# Substitutions in a nanobody against a halobacterial winged helix protein

The target is a winged helix-turn-helix domain-containing protein from Halobacteria.

Target sequence: MNERKSAHWMKQLDERILEYIDRDGMATPRMMARDRAFTASPSHIWERCQMLYYIRFVEPIYSDMYDLTTDGMLYLQGKIDADHRPKPTVERVLGG

Starting nanobody, numbered sequentially along the chain: EVQLVESGGGLVQAGGSLRLSCVASGITDDRKAMAWYRQPPGNERDWVATIGRKESDYADSVKGRFTVSRDNAKNTLYLQMNSLEPEDTATYYCWDHRRRIWGQGTLVTVSS

Modelled complex:
Amino acid sequence: MNERKSAHWMKQLDERILEYIDRDGMATPRMMARDRAFTASPSHIWERCQMLYYIRFVEPIYSDMYDLTTDGMLYLQGKIDADHRPKPTVERVLGG
Amino acid sequence: EVQLVESGGGLVQAGGSLRLSCVASGITDDRKAMAWYRQPPGNERDWVATIGRKESDYADSVKGRFTVSRDNAKNTLYLQMNSLEPEDTATYYCWDHRRRIWGQGTLVTVSS
Repeated sequence: MNERKSAHWMKQLDERILEYIDRDGMATPRMMARDRAFTASPSHIWERCQMLYYIRFVEPIYSDMYDLTTDGMLYLQGKIDADHRPKPTVERVLGG
Repeated sequence: EVQLVESGGGLVQAGGSLRLSCVASGITDDRKAMAWYRQPPGNERDWVATIGRKESDYADSVKGRFTVSRDNAKNTLYLQMNSLEPEDTATYYCWDHRRRIWGQGTLVTVSS
């Protein structure tokens, strides 16, 4: 049984992003967009990465290359709950 | 303990080519992403290229000229550098992201 504790605002794409980075260790939106598991554009993947960065599940390493944080790894293992973090919105992510 | 050792650097004329190698000593049982960075003299370390399990990505300044690849059986990461320019002069480092380790670097000098 998969026991991930997703937040109501999370999309299926967010799960695919976290899984990809967990598997590869780091990735750019362009790398992910080329994978057959994704149907989203690089820009759409980038937008979701910004949301995941806001809640500290990923972090940028250089430019738009992303790494999985400890919290992101624990989320994938079902050990932490995404829904008790501040919801990322355009205002919060862009306004800081 | 894992160590990364770069080699293949040297002096080359503009327009020339070099192939860098990065050999990982120690055991790795996965194909996590690895990367090349470079540090021009007197400047900060810049990203060059990343290779994951299937996909690669490049800095805009090197696209079409550089190719990253790897041979997992030899635990070796490669960087093929073609059409070298004086601006490519730098110490080149490989990076193992899973282990957060750098190699010691190999110097590439491109003369005009």

All structures and binding effects here are model predictions, so none should be taken as an experimental result.

## CDR1 and CDR3 around target residues 24–26 and D67

The first variant carried A33W in the binder's CDR1, where alanine shared a backbone-to-backbone hydrogen bond with target D24 and rested against target M26. This binder was predicted to fall far short of the starting design. The model could not place it on the target with confidence. Where two backbones meet this closely, there is probably little room for an indole ring.

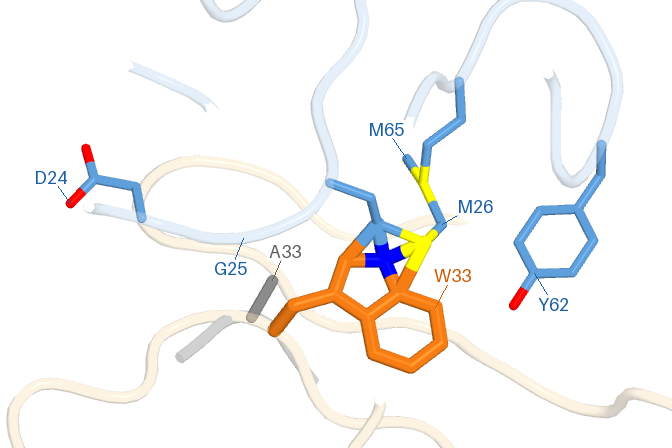
A33W near target D24, G25 and M26, with the old side chain in gray, the new one in orange and target residues in blue. Only one of the repeated predictions is pictured each time, with dashes for its possible hydrogen bonds; the text follows the consensus of the predictions, so the two can differ.

H97M changed a CDR3 histidine that lay against target G25, M26 and D67, hydrogen bonding to D67 and the G25 backbone. The prediction suggested that it may render the binder far less potent than the starting design. No reliable binding arrangement emerged, so the cause is uncertain, but a long, nonpolar side chain may fit poorly beside these polar groups.

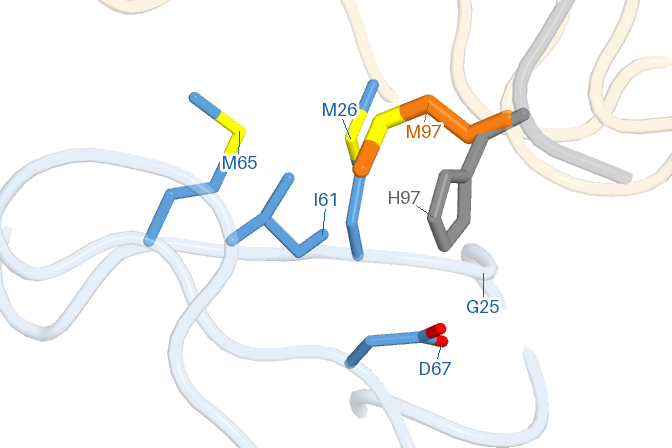
H97M laid onto the earlier design's pose, near target G25, M26 and D67.

A33M returned to the alanine beside target D24 and M26. With methionine swapped in, the nanobody ended up a far weaker predicted binder than the starting design, again without a trustworthy pose. Methionine is more flexible than tryptophan, so the two results together suggest a simple shortage of space.

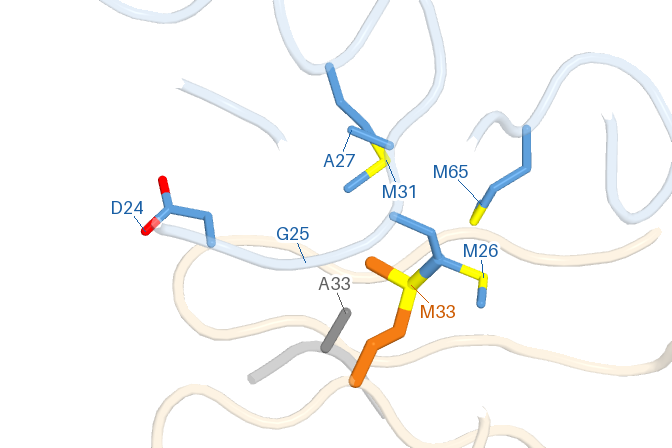
A33M near target D24, M26 and M31.

R100K altered the CDR3 arginine that formed a salt bridge with target D67. Carrying it, the binder made a predicted interaction that roughly matched that of the starting design. Lysine kept the salt bridge, which suggests that the positive charge mattered more than the group supplying it. With no clear gain, R100 was retained.

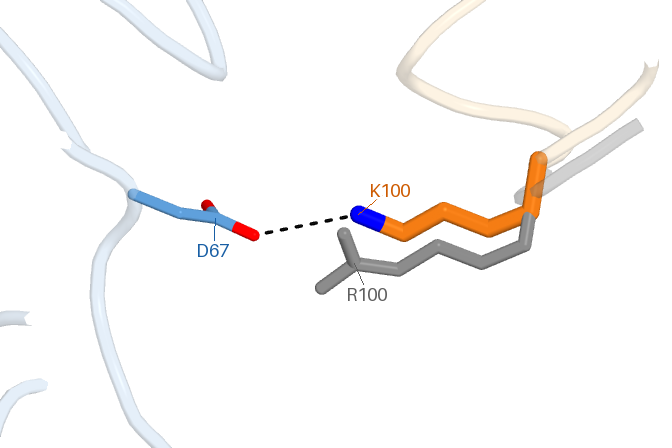
R100K beside target D67.

## CDR2 and CDR1 near target R23 and D24

G52E added a side chain to a CDR2 glycine that only grazed target D24 and M31. According to the structural model, it greatly decreased binding relative to the starting design. The complex could not be modelled with confidence. Glycine's sparse contacts need not mean spare room: glutamate may have crowded the interface, and it would also have brought a negative charge near target D24.

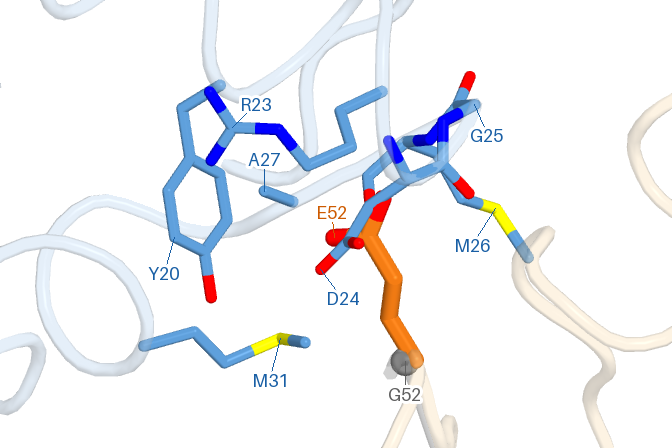
G52E laid onto the earlier design's pose, near target D24 and M31.

R53V replaced a CDR2 arginine that leaned on target R23, despite their like charges, and made a backbone hydrogen bond to target D24. For predicted binding, it was detrimental compared with the starting design. Valine kept the hydrogen bond and touched D24 instead of R23. Elsewhere, binder Y37 met target Y62, and binder K54 formed a salt bridge with target D35. These gains leave the decline hard to explain, though arginine's reach and its positive charge near D24 may have outweighed the repulsion from R23.

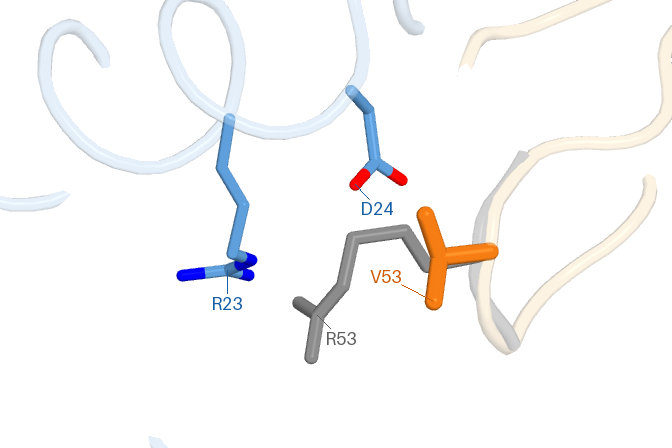
R53V beside target R23 and D24.

K32E reversed the charge of a CDR1 lysine that hydrogen bonded to the backbone of target D22 and R23 and lay against R23 and D24. This binder was predicted to underperform the starting design by a wide margin, and it had no dependable pose. Glutamate cannot donate hydrogen bonds to backbone carbonyls as lysine does, and the target's two nearby aspartates would probably repel it.

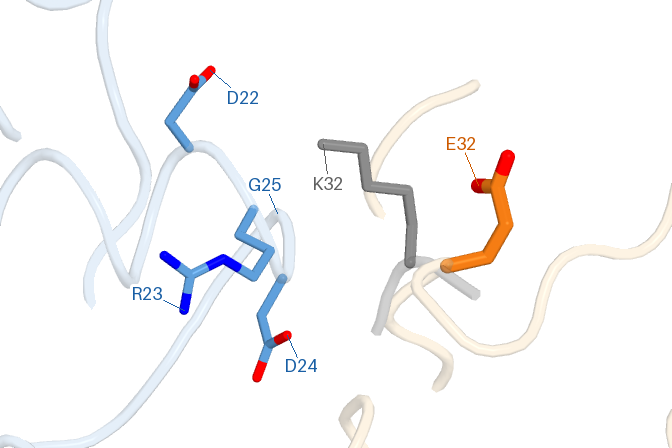
K32E laid onto the earlier design's pose, near target D22, R23 and D24.

K32Q put a neutral amide in place of the same lysine, next to target D22, R23 and D24. The modelling indicated that it may leave the binder far less potent than the starting design. Once more, the placement was unreliable. Repulsion alone could not account for both results, so the site probably favors lysine's combination of length, hydrogen bonding and positive charge.

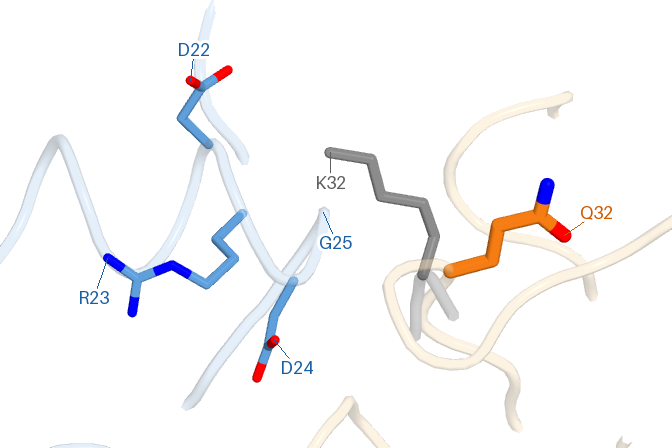
K32Q laid onto the earlier design's pose, near target D22, R23 and D24.

## CDR2 along target R30, M31 and R34

E55G removed a CDR2 side chain that rested on target M31 and R34. With glycine swapped in, the nanobody came out a weaker predicted binder than the starting design. G55 only brushed M31, and binder R53 lost its packing against target R23, although binder Y37 gained contact with target Y62. The likely costs were less buried surface and a floppier loop.

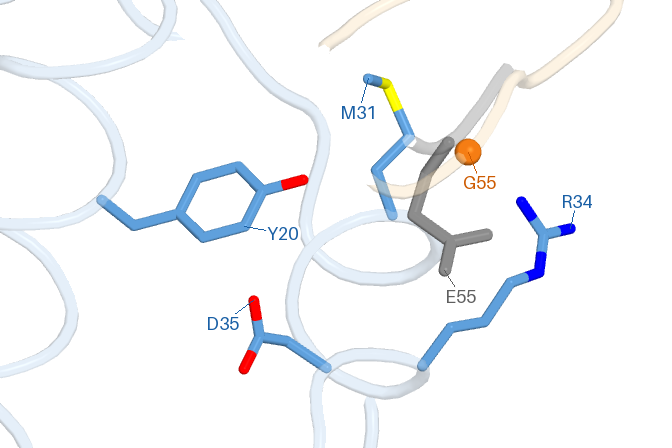
E55G near target M31 and R34.

T50I changed a CDR2 threonine that sat against target M31 and M65. Carrying it, the binder formed a stronger predicted interaction than the starting design did. Isoleucine kept both contacts and also reached target M26. It is branched like threonine, but larger and entirely nonpolar, which probably suited this cluster of three methionines. The variant became the best design so far, and I50 was carried forward.

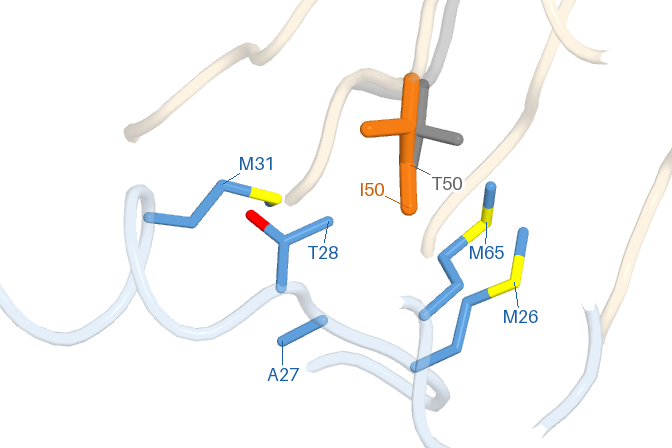
T50I among target M26, M31 and M65.

E55G was then tried in the I50 design, where the glutamate both touched target M31 and R34 and formed a salt bridge with R34. According to the structural model, it decreased binding relative to the best design so far. Glycine made only glancing contact with either residue, and the salt bridge was gone. Since the earlier decline involved no such bridge, lost packing or added flexibility seems the shared cause.

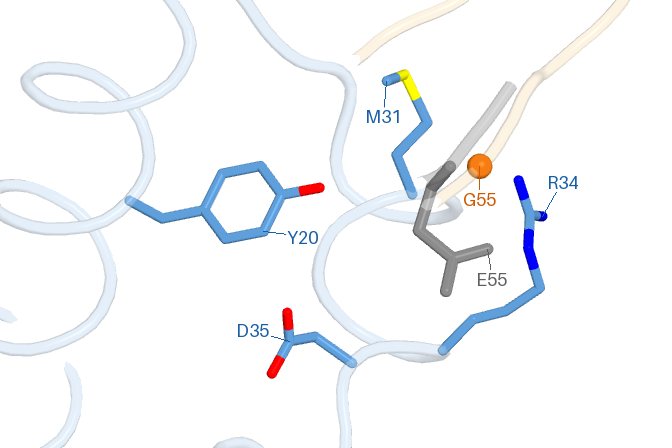
E55G in the I50 design, near target M31 and R34.

D57W replaced a CDR2 aspartate that hydrogen bonded to target T28, formed a salt bridge with target R30, and nestled against T28, R30 and M31. For predicted binding, it was severely detrimental next to the best design so far. No convincing complex was obtained. Tryptophan lacks the carboxylate behind those polar contacts and was probably too bulky for the space as well.

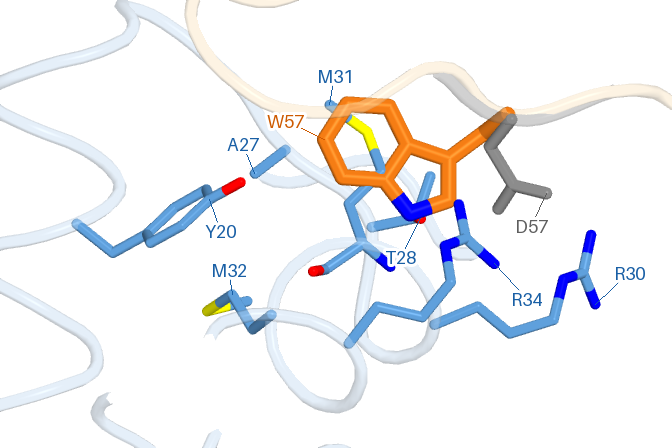
D57W laid onto the earlier design's pose, near target T28, R30, M31 and R34.

## CDR1 at target residues 22–24

K32I, also made in the I50 design, replaced the lysine that bonded to the backbone of target D22 and R23 and touched R23 and D24. This binder was predicted to underperform the best design so far. Isoleucine scarcely reached R23 and D24 and made neither hydrogen bond. A short hydrocarbon side chain apparently could not stand in for lysine at this polar site.

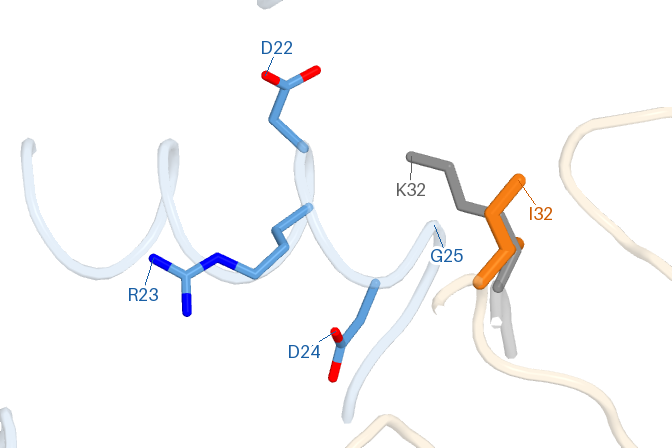
K32I near target D22, R23 and D24.

K32L tried a differently branched side chain in place of that lysine and its bonds to the target's D22 and R23 backbone. The prediction was that it may make the binder less potent than the best design so far. Leucine settled against target D24 but supplied no hydrogen bonds. All four replacements lacked lysine's long, positively charged arm, the simplest explanation for their declines. The milder losses with isoleucine and leucine came on a different parent, so they do not establish a preference for nonpolar residues.

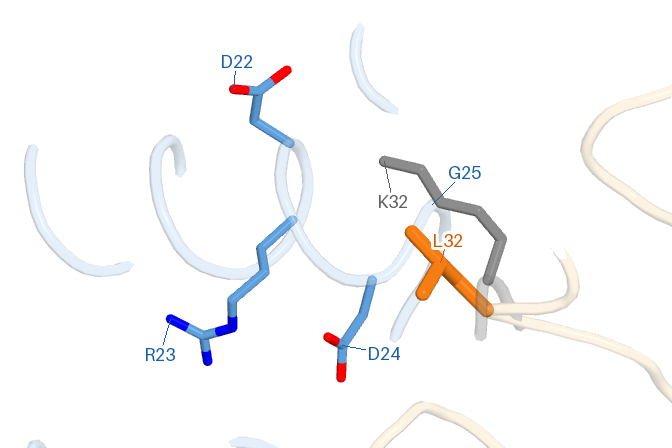
K32L near target D22, R23 and D24.

## CDR3 at target M26 and CDR2 at target R30

H97S shortened the CDR3 histidine that contacted target G25, M26 and D67 and hydrogen bonded to D67 and the G25 backbone. With serine swapped in, the nanobody ended up a stronger predicted binder than the best design so far. S97 touched only M26, but the contacts around it shifted. In the binder's framework, Y37 now lay against target I61 and hydrogen bonded to its backbone, while R45 met target Y62. Binder W47 lost contact with Y62, and binder D57 stopped packing against target T28.

Histidine's hydrogen bonds were evidently dispensable in the model. A small side chain may have let the framework settle closer to the target's strand, which would also fit the poor result with the longer methionine. S97 was carried forward alongside I50.

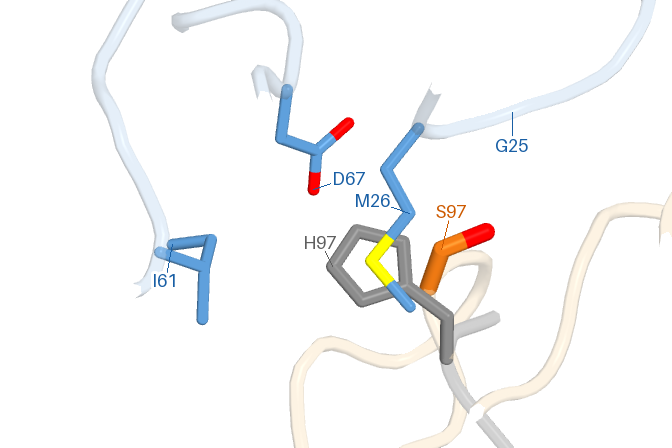
H97S near target G25, M26, I61 and D67.

D57R reversed the charge of the CDR2 aspartate, which now formed salt bridges with both target R30 and R34, hydrogen bonded to T28, and touched R30 and M31. Carrying it, the binder had a far weaker predicted interaction than the best design so far, and no credible pose was found. Arginine would put a positive charge beside two others. Like tryptophan, it also traded a compact carboxylate for a much larger group, probably the common problem.

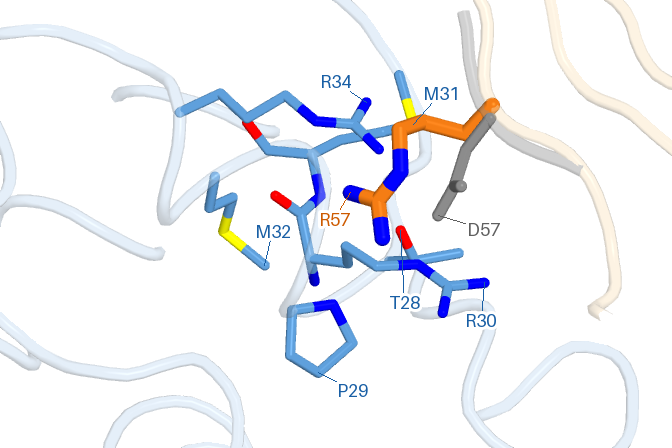
D57R laid onto the earlier design's pose, near target T28, R30, M31 and R34.

## The interface as a whole

The best design overall carried T50I and H97S. It was predicted to bind far better than the starting nanobody, although its modelled interface was only moderately confident.

Final sequence: EVQLVESGGGLVQAGGSLRLSCVASGITDDRKAMAWYRQPPGNERDWVAIIGRKESDYADSVKGRFTVSRDNAKNTLYLQMNSLEPEDTATYYCWDSRRRIWGQGTLVTVSS

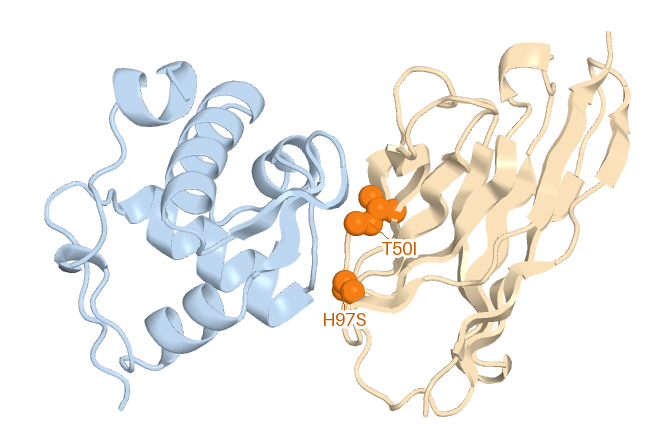
The final complex, with the target in pale blue, the binder in pale orange and the side chains that differ from the start as orange spheres.

Against this target, the predictions favor a nonpolar center with matched charges around it. Binder I50 covered the target's M26, M31 and M65, while small side chains at binder positions 33, 52 and 97 appeared to allow a close approach. Binder Y37, R45, W95 and W102 covered the target's I61–Y62 stretch, though substitutions there were not tested.

Toward the target's acidic 22–24 stretch, the predictions favor binder K32 and R53, the latter forming a salt bridge with target D24 in the final model. Facing target R30 and R34, they favor a compact acid at binder position 57 and glutamate over glycine at 55. Opposite target D67, either arginine or lysine served at binder position 100.

The predictions argue against added bulk at binder positions 33, 52 and 57, methionine at 97, removing the charge at 32 or 57, and trimming the side chains at 53 or 55.